# A Helical Minibinder on an Ester Cyclase: Interface Review

## The starting design and how it sits

The target is an ester cyclase, and the sequence here may be one domain of it. The binder is an 81-residue helical minibinder. Every structure and every effect on binding below is a computer prediction; nothing has been measured in a lab.

Target sequence: MEVVMTSAETGALLQRWFDEVWNQGKESTIHELFDKNGKAHGWPEPTSVLRGPKEFAKVFHQFRSAFSEIKITIHEIIAEGGHGAVRWTCTSKHTGDGLGFAGTNKPVTLPGSSFILCKNGKLLEGWNFLDQTSVIHQLRIAADKNAAAGKQRSAGISKPVAPIRKKSGRSLK

Starting binder sequence: MEGMSPEERKLFEYYRQQFDPVLALYLRMLRRAGFSPEEQRRKLEQFKDFLLAFFRGNIPDPEAVEAMRRLAERYIEEVGR

Modelled complex:
Amino acid sequence: MEVVMTSAETGALLQRWFDEVWNQGKESTIHELFDKNGKAHGWPEPTSVLRGPKEFAKVFHQFRSAFSEIKITIHEIIAEGGHGAVRWTCTSKHTGDGLGFAGTNKPVTLPGSSFILCKNGKLLEGWNFLDQTSVIHQLRIAADKNAAAGKQRSAGISKPVAPIRKKSGRSLK
Amino acid sequence: MEGMSPEERKLFEYYRQQFDPVLALYLRMLRRAGFSPEEQRRKLEQFKDFLLAFFRGNIPDPEAVEAMRRLAERYIEEVGR
């Protein structure tokens, strides 16, 4: 007879995962709780599969290098044995350049759902449904607009203290 | 389907392969967790609405969206059986 995690154990594990990894930013919890042979589907791209805690941690760091003030609100956890279903919303602010373009300071709200198989106190396989593509597209448009506006402003300033840089230096020089 | 690009068609097949077992699992979890049929339907409807919004954002083809709606609705119809 196989020993399965109780629903209560699974719910507590999932609460801990979202709180510690995402709300507290604790990489150590990824290595503790994500099974070494585990899989995470659907993030960072719809067809992505992240295999093992090291791959997850790399994408986790890239995400945090683009977004600050990350907060997951869990709306509901339904746990049955080792299976969990989590409905959540992530809020954050796009302050960094980790997506490959400059931060926009735009607030981001991203609803999502995750289905996670847990076994022996670890996350073994997860399926994530979230529309990160649309959010990233909108942020890139905003970043392009900021860059264009910045170029117009910079072109209008003829001195940098450097007026510096008109050519190689002038008043500061 | 017929209006989808090859890339959209591959993504549609990927989501169809994911949605079906996930919906089946969710219904099973709701039954075994002891939710009433009315709560099971309500939670499946909520998840269906979420999945369709998610799917439409990735594959805006109306026939593909309708196929996914029918898939989710089959599981809602299973409630109470």

In the modelled complex, the binder's first two helices lie against the target's strands, and helix 3 makes no listed contact. The greasy centre is built around the target's F115 and F129. Binder V22 touches both, F47 meets F115, and F19, F50, L51 and F54 gather on F129. To one side, Y26, M29, L30 and F35 cover the target's I78, with M29 also reaching E80, H83, G84 and A85.

Polar contacts ring this core. Binder R28 hydrogen-bonds to the target's H83, R32 pairs with E80, K43 pairs with E76, Q46 hydrogen-bonds to R87 and Q18 to W127. Near the target's loops, binder Y14 rests on T47. This design is the first running best.

## Helix 1 and the far end of helix 2

The first mutant carries A24→S/L25→F/F47→L/F54→Y. A24 has no lasting contact with the target, L25 sits on H83, F47 on F115, and F54 on F129 and L130. If you make these edits in this binder, predicted binding to the target goes down, so the running best stays. The new F25 keeps H83 and adds F115, while L47 and Y54 hold the old contacts. However, the binder's R28 loses its hydrogen bond to H83, which may be part of the cost.

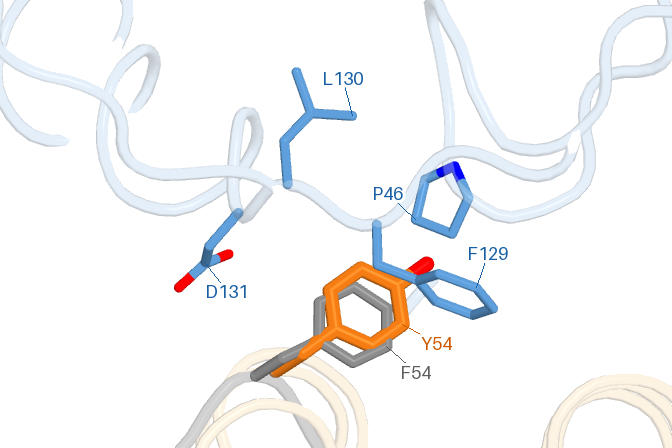
F54→Y in close-up, with the old side chain in gray, the new one in orange and the target's P46, F129, L130 and D131 in blue. These views use one predicted model apiece and draw its polar contacts as dashes; the text follows the consensus of the predictions, so the two can differ.

The next mutant, Y14→L/Y26→R/F54→Y, starts again from the original design. Y14 touches the target's T47, Y26 fills a space between I78, A85 and F115, and F54 covers F129 and L130. With the running best as the baseline, this set is predicted to lower affinity for the target by a wide margin, and it is dropped. The binder shifts in its pose. L14 makes only slight contact with P46, R26 ends up against H83, and Y54 keeps F129 while bonding to the backbone of L130. Putting a charged arginine where Y26 met greasy residues is a likely problem, though the three edits cannot be separated.

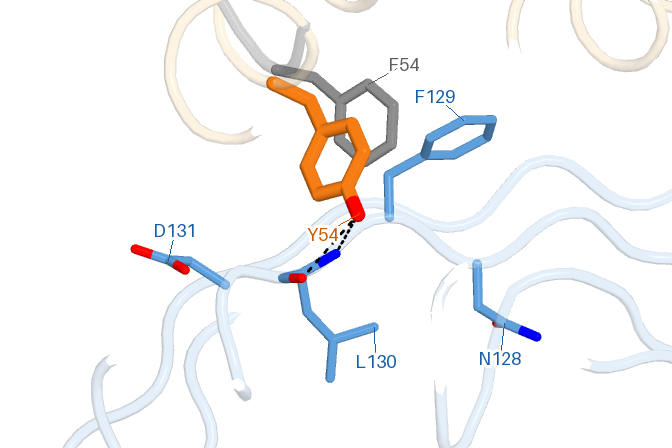
F54→Y in close-up, with the old binder laid onto the new pose and the target's N128, F129, L130 and D131 shown.

F54→I/N58→Y works at the far end of helix 2. F54 covers the target's F129 and L130, and N58 only grazes P46, D131 and T133. The F54→I/N58→Y variant probably binds more strongly, on this prediction, and both edits carry forward. I54 keeps the two contacts of F54. Y58 now rests on P46 and T133, and its side chain hydrogen-bonds to D131, to T133 and to the backbone of T133. The larger, aromatic Y58 probably brings much of the gain, although I54 arrived with it. Elsewhere, R28 gains a salt bridge with E80, and F47 reaches F129.

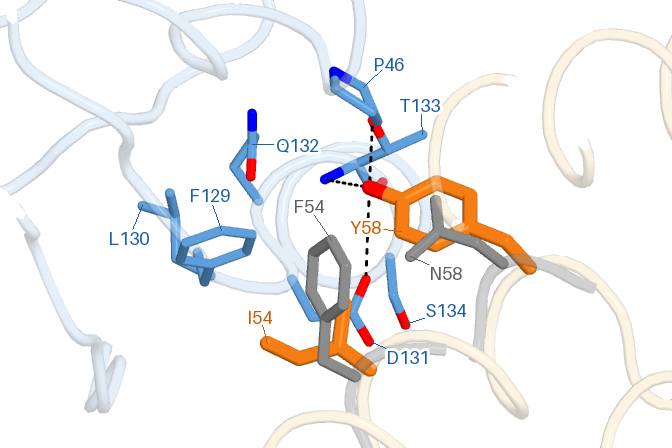
N58→Y and F54→I in close-up, with the target's P46, F129, L130, D131, Q132, T133 and S134.

## The charged edge and position 58

R28→F/Y58→H changes two polar contact points of the new running best: R28, which bonds to the target's E80 and H83, and Y58, which holds P46, D131 and T133. On this prediction, the pair would make binding weaker, and neither edit is kept. F28 has only a faint contact with E80, and H58 still touches P46 and T133 but without hydrogen bonds. Phenylalanine carries no charge to pair with E80, a plausible share of the loss.

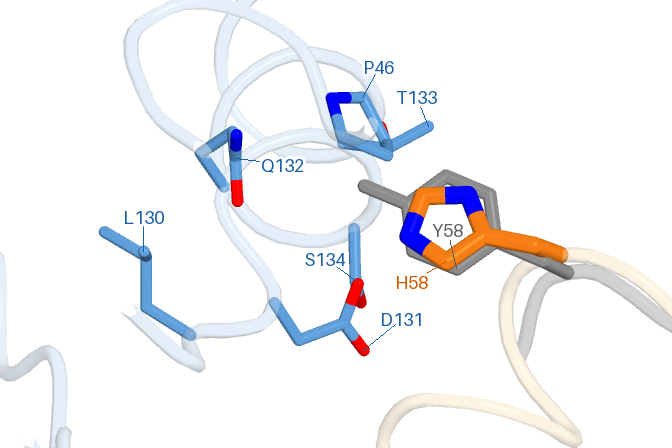
Y58→H in close-up, with the target's P46, L130, D131, Q132, T133 and S134.

The mutant L25→E/I54→F/Y58→N/I76→V returns positions 54 and 58 to their starting residues and adds two edits. L25 sits on the target's H83, I54 on F129 and L130, and Y58 on P46, D131 and T133, while I76 in helix 3 touches nothing on the target. If you make these edits, predicted binding goes down sharply; the running best is unchanged. The model does not settle on a trustworthy pose, so there are no new contacts to read. Losing Y58's contacts is one possible cause among four edits.

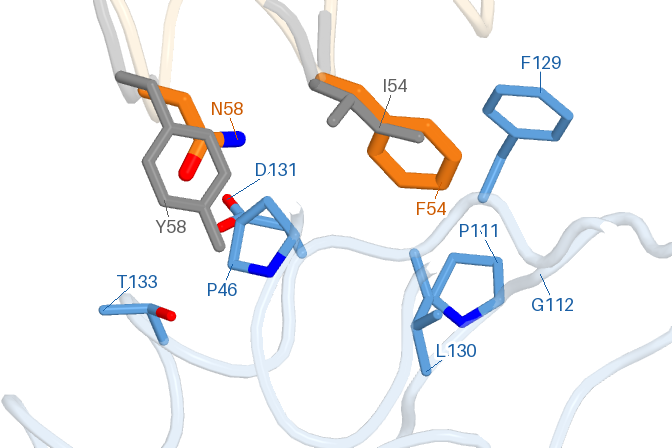
I54→F and Y58→N in close-up, with the variant laid onto the earlier pose beside the target's P46, P111, G112, F129, L130, D131 and T133.

L25→A/F35→I/Q46→V trims three contacts at once: L25 with the target's H83, F35 with I78, and Q46 with R87, where it both touches and hydrogen-bonds. Against the running best, this set is predicted to lower affinity greatly, and it goes no further. Again the pose is too uncertain to interpret. Valine's side chain cannot replace the hydrogen bond from Q46, which may contribute.

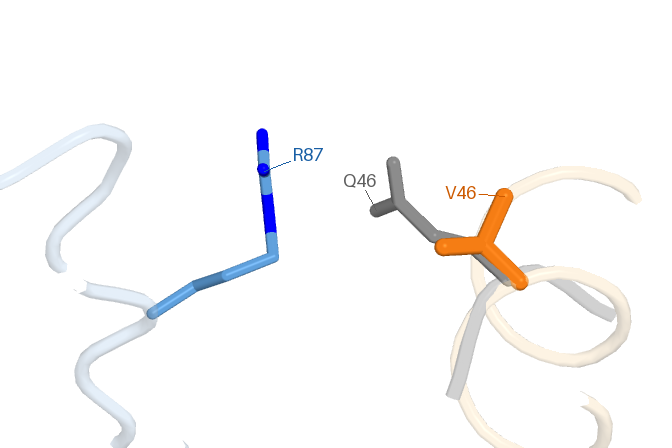
Q46→V in close-up, with the variant laid onto the earlier pose beside the target's R87.

In Q46→S/I54→Y/Y58→H, the old residues hold the target's R87 (Q46), F129 and L130 (I54), and P46, D131 and T133 (Y58). The variant probably binds far less strongly, by this prediction, and is set aside. The pose moves: Y54 now contacts and hydrogen-bonds to H41, H58 just brushes V49, and S46 has only a weak touch on F129. Helix 1 suffers too, as Y26 leaves I78, M29 leaves E80 and R28 loses its bond to H83. Those scattered losses fit the drop, but do not say which edit began it.

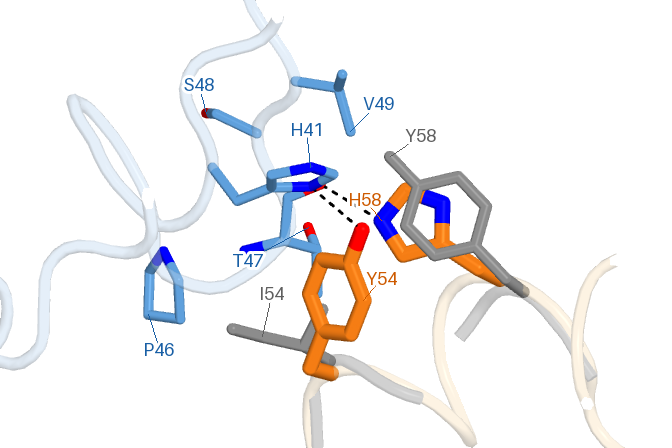
I54→Y and Y58→H in close-up, with the old binder laid onto the new pose beside the target's H41, P46, T47, S48 and V49.

M29→L/R32→K/Y58→H makes milder swaps. M29 touches the target's I78, E80, H83, G84 and A85; R32 pairs with E80; Y58 holds P46, D131 and T133. On this prediction, the three would make binding weaker, so the running best stands. L29 gives up I78, and K32 still touches E80 but no longer forms the salt bridge. H58 keeps P46 and T133, with one hydrogen bond to T133. L25 gains F115, yet Q46 drops its contact with R87. The thinner set of polar contacts is a reasonable suspect.

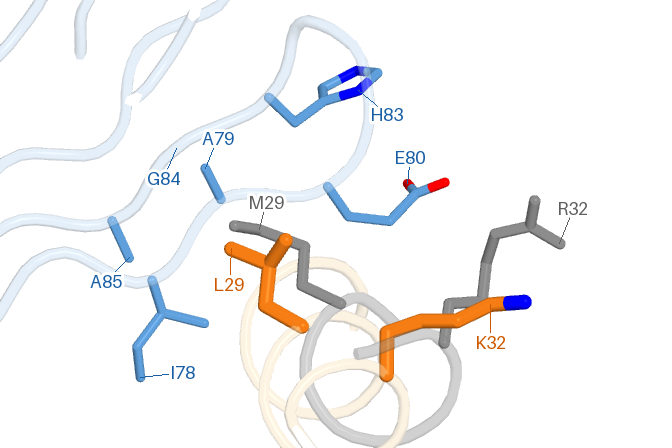
M29→L and R32→K in close-up, with the target's I78, A79, E80, H83, G84 and A85.

## Y14's loop and the aromatic core

Y14→H/Y26→F/M29→K/Q46→N reaches across much of the interface. In the running best, Y14 touches the target's P46 and T47 and its side chain bonds to the backbone of P46. Y26 sits among I78, A85 and F115, M29 covers I78 through A85, and Q46 holds R87. If you make these edits, binding is predicted to fall steeply, and none is retained. No reliable pose emerges. A lysine at 29 would put charge where an uncharged side chain lay against I78 and A85, a likely strain.

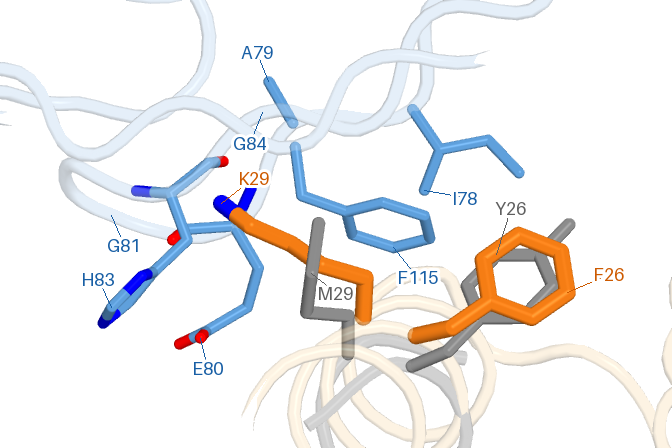
M29→K and Y26→F in close-up, with the variant laid onto the earlier pose beside the target's I78, A79, E80, G81, H83, G84 and F115.

Y14→F/F47→Y/L51→M keeps the side chains largely greasy. Y14 rests on the target's P46 and T47 and bonds to the P46 backbone, F47 meets F115 and F129, and L51 meets F129. With the running best as the baseline, the model expects affinity to drop heavily, and the edits are discarded. F14 keeps its two neighbours without the hydrogen bond, Y47 keeps only F115, and M51 has no lasting contact. Y15 gains P46. Weaker cover of F129 may matter, but these contacts do not fully explain so large a loss.

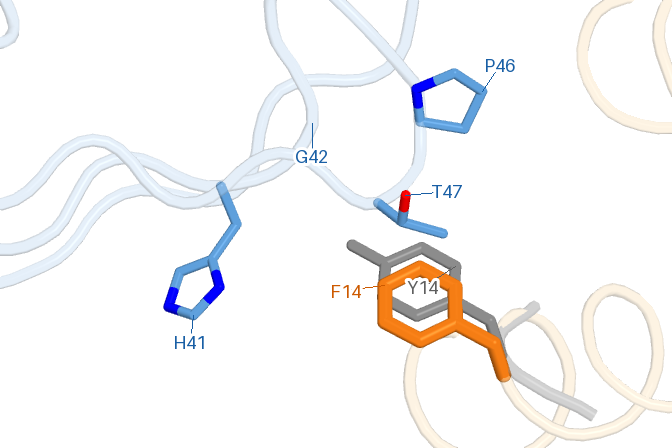
Y14→F in close-up, with the target's H41, G42, P46 and T47.

In Y14→K/V22→A/L25→F/I54→Y, Y14 touches the target's P46 and T47, V22 covers F115 and F129, L25 sits on H83, and I54 on F129 and L130. This variant probably binds much less strongly, as modelled, and the running best holds. The predicted placement is too unsure to give contacts. Trading aromatic Y14 for a charged lysine could hurt, but four edits moved together.

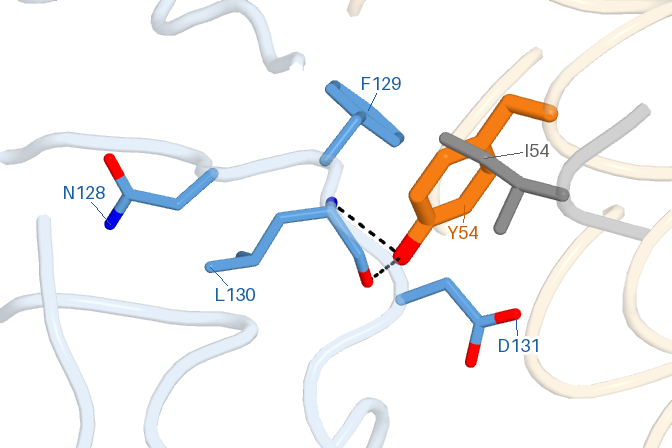
I54→Y in close-up, with the target's N128, F129, L130 and D131.

Y15→F/L25→N/Q46→H/Y58→F touches both ends of the site. Y15 grazes the target's P46, L25 sits on H83, Q46 holds R87, and Y58 contacts P46, D131 and T133. On this prediction, the set would make binding far weaker, and all four edits are left behind. The modelled pose cannot be trusted here either. F58 has no hydroxyl with which to replace the hydrogen bonds of Y58, one candidate cause.

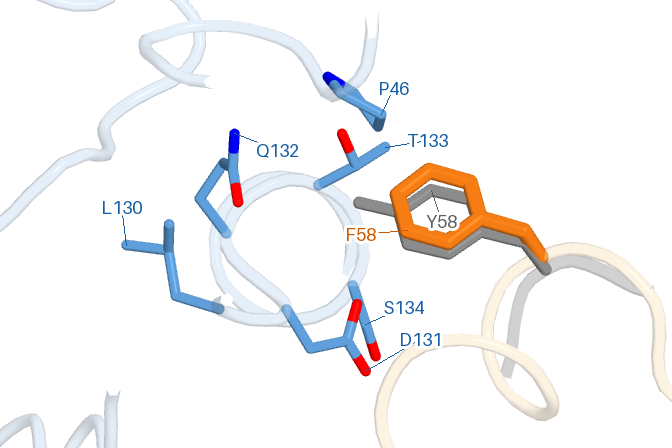
Y58→F in close-up, with the variant laid onto the earlier pose beside the target's P46, L130, D131, Q132, T133 and S134.

## The middle of helix 1

F19→I/P21→I/V22→A/L25→F rebuilds one stretch of helix 1. F19 touches the target's F129, P21 touches nothing steadily, V22 covers F115 and F129, and L25 sits on H83. If you make these edits in this binder, predicted binding to the target goes up, and all four join the running best. F25 spreads over H83, F115, I116, L117 and W127, I21 meets W127, and A22 keeps both old contacts, while I19 has only a loose hold on F129. There are costs: Y14 loses its hydrogen bond, Y26 leaves I78 and M29 leaves E80. The broad aromatic contact of F25 is the likeliest benefit, though no single edit is isolated.

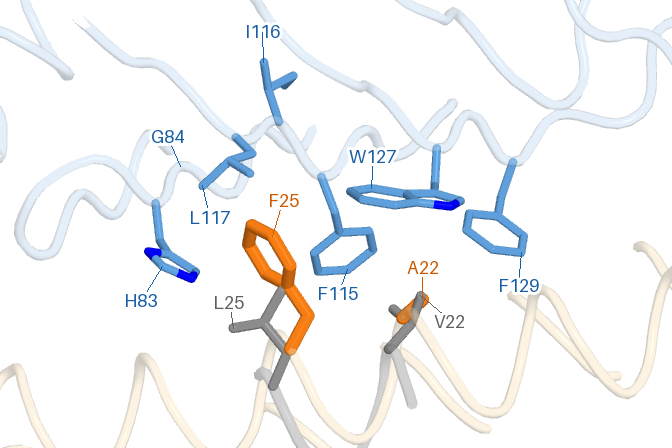
L25→F and V22→A in close-up, with the target's H83, G84, F115, I116, L117, W127 and F129.

F47→L/I54→Y/F55→L returns to helix 2. F47 now contacts the target's S113, F115 and F129, I54 contacts F129, L130 and D131, and F55 has no steady contact. With the running best as the baseline, this set is predicted to keep affinity about level, and the edits are not adopted. L47 retains only F115, Y54 retains F129 and L130, and L55 still touches nothing steadily. Y26 regains I78, which may offset the contacts given up.

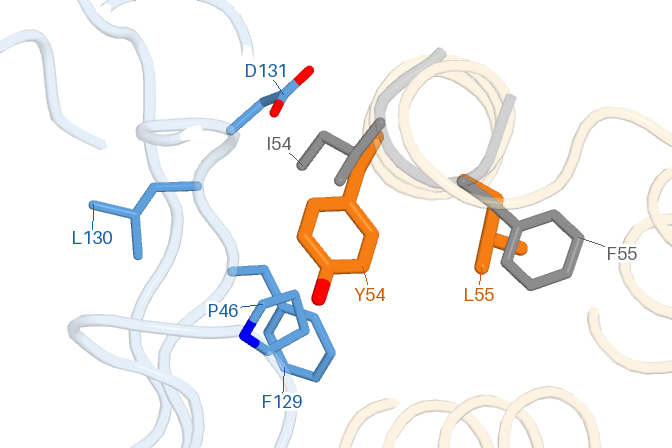
I54→Y and F55→L in close-up, with the target's P46, F129, L130 and D131.

## Where helix 1 meets I78 and H83

Y14→Q/M29→S/F47→K/F50→Q changes four contact residues. Y14 rests on the target's P46 and T47, M29 on I78, A79, H83, G84 and A85, F47 on S113, F115 and F129, and F50 on P111, G112, S113 and F129. This variant probably binds far less strongly, the prediction says, and the running best is kept. No dependable pose results. Swapping greasy side chains for polar or charged ones beside F115 and F129 is a likely reason.

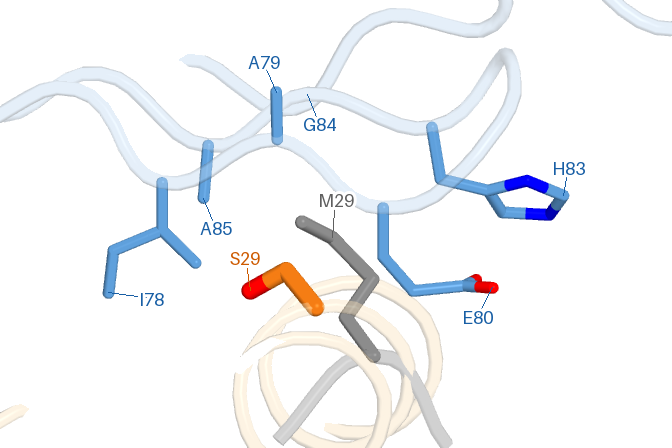
M29→S in close-up, with the variant laid onto the earlier pose beside the target's I78, A79, E80, H83, G84 and A85.

Q18→T/K43→T/F47→Y/Y58→D mixes polar and aromatic positions. Q18 bonds to the target's W127 and touches F129, K43 pairs with E76 and lies on I78, F47 covers S113, F115 and F129, and Y58 rests on P46 and T133. On this prediction, these edits would make binding much weaker, and they are abandoned. The pose is again unreliable. Threonine has no charge to pair with E76, so K43 may be missed, but the set does not single it out.

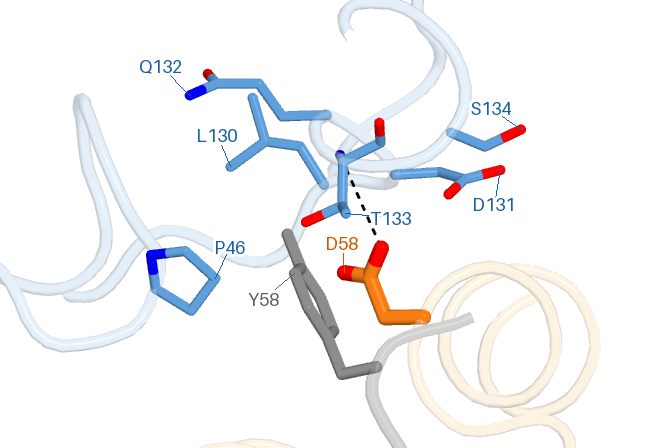
Y58→D in close-up, with the target's P46, L130, D131, Q132, T133 and S134.

M29→V/F47→L/I54→Y acts on three core positions. M29 touches the target's I78, A79, H83, G84 and A85, F47 touches S113, F115 and F129, and I54 touches F129, L130 and D131. If you make these edits, binding to the target is predicted to go up, and all three enter the running best. V29 keeps I78 and H83, L47 keeps F115, and Y54 keeps F129 and L130. Y26 returns to I78, and R28 now lies against H83. F47→L/I54→Y came out level alongside F55→L, so M29→V probably supplies the gain, unless F55→L was hiding one.

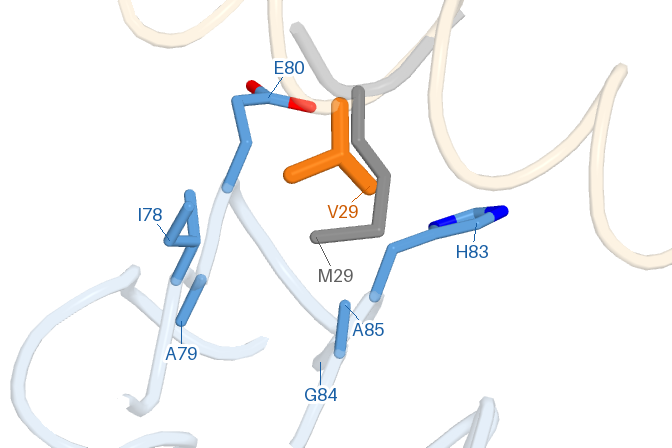
M29→V in close-up, with the target's I78, A79, E80, H83, G84 and A85.

F25→L/R28→T/V29→N revisits the same face. F25 spans the target's H83, G84, F115, I116 and W127, R28 touches and hydrogen-bonds to H83, and V29 lies on I78 and H83. Against the running best, this set is predicted to lower affinity severely, so none of it is carried over. There is no confident placement to read. Polar asparagine is a poor replacement for greasy valine against I78, which may be part of the loss.

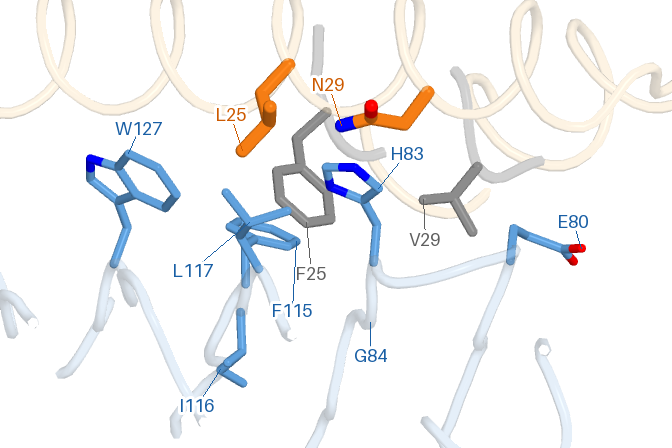
F25→L and V29→N in close-up, with the target's E80, H83, G84, F115, I116, L117 and W127.

## The whole interface

The overall best is the M29→V/F47→L/I54→Y mutant with the edits it inherited. Compared with the start, it carries F19→I/P21→I/V22→A/L25→F/M29→V/F47→L/F54→Y/N58→Y. Its pose is predicted with confidence, and its computed binding is far stronger than that of the starting design.

Final binder sequence: MEGMSPEERKLFEYYRQQIDIALAFYLRVLRRAGFSPEEQRRKLEQLKDFLLAYFRGYIPDPEAVEAMRRLAERYIEEVGR

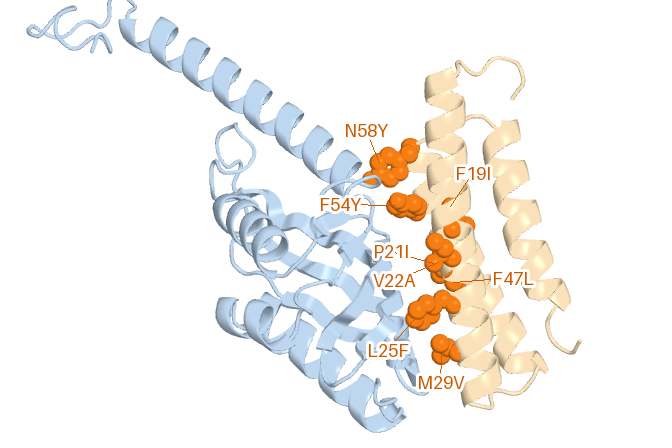
The whole final complex, with the target in pale blue, the binder in pale orange and the side chains that differ from the start as orange spheres.

## What this target wants from a binder

The predictions favor a greasy, partly aromatic centre. Binder F25 spans the target's H83, F115 and W127, A22 and L47 fit against F115, and F50, L51 and Y54 cover F129. Size and company both matter: F25 and A22 also appear in weaker mutants, and Y54 appears in losing, level and winning ones, so none is a sure gain by itself. L47 has a similarly mixed history, while tyrosine or lysine there appears only in losing sets.

Position 29 calls for a compact greasy residue against I78 and H83. Valine is in the best design; leucine came with a loss, and lysine, serine and asparagine with large ones, always beside other edits. Y26 belongs in the same pocket, and both arginine and phenylalanine there came with large losses.

Around this core, the predictions favor keeping charges matched: R32 with the target's E80 and K43 with E76. R28 beside H83 and Q46 beside R87 also look worth keeping, since every set that replaced either one lost ground.

At the loops, tyrosine is the best-supported choice at 14 and 58, where it meets P46 and, from 58, T133 as well. Every set that replaced either lost, although no edit there was tested alone. What to avoid, then, is polar or charged side chains in the greasy centre, loss of the charged partners at the rim, and changing many contact residues at once, which often left no pose to learn from.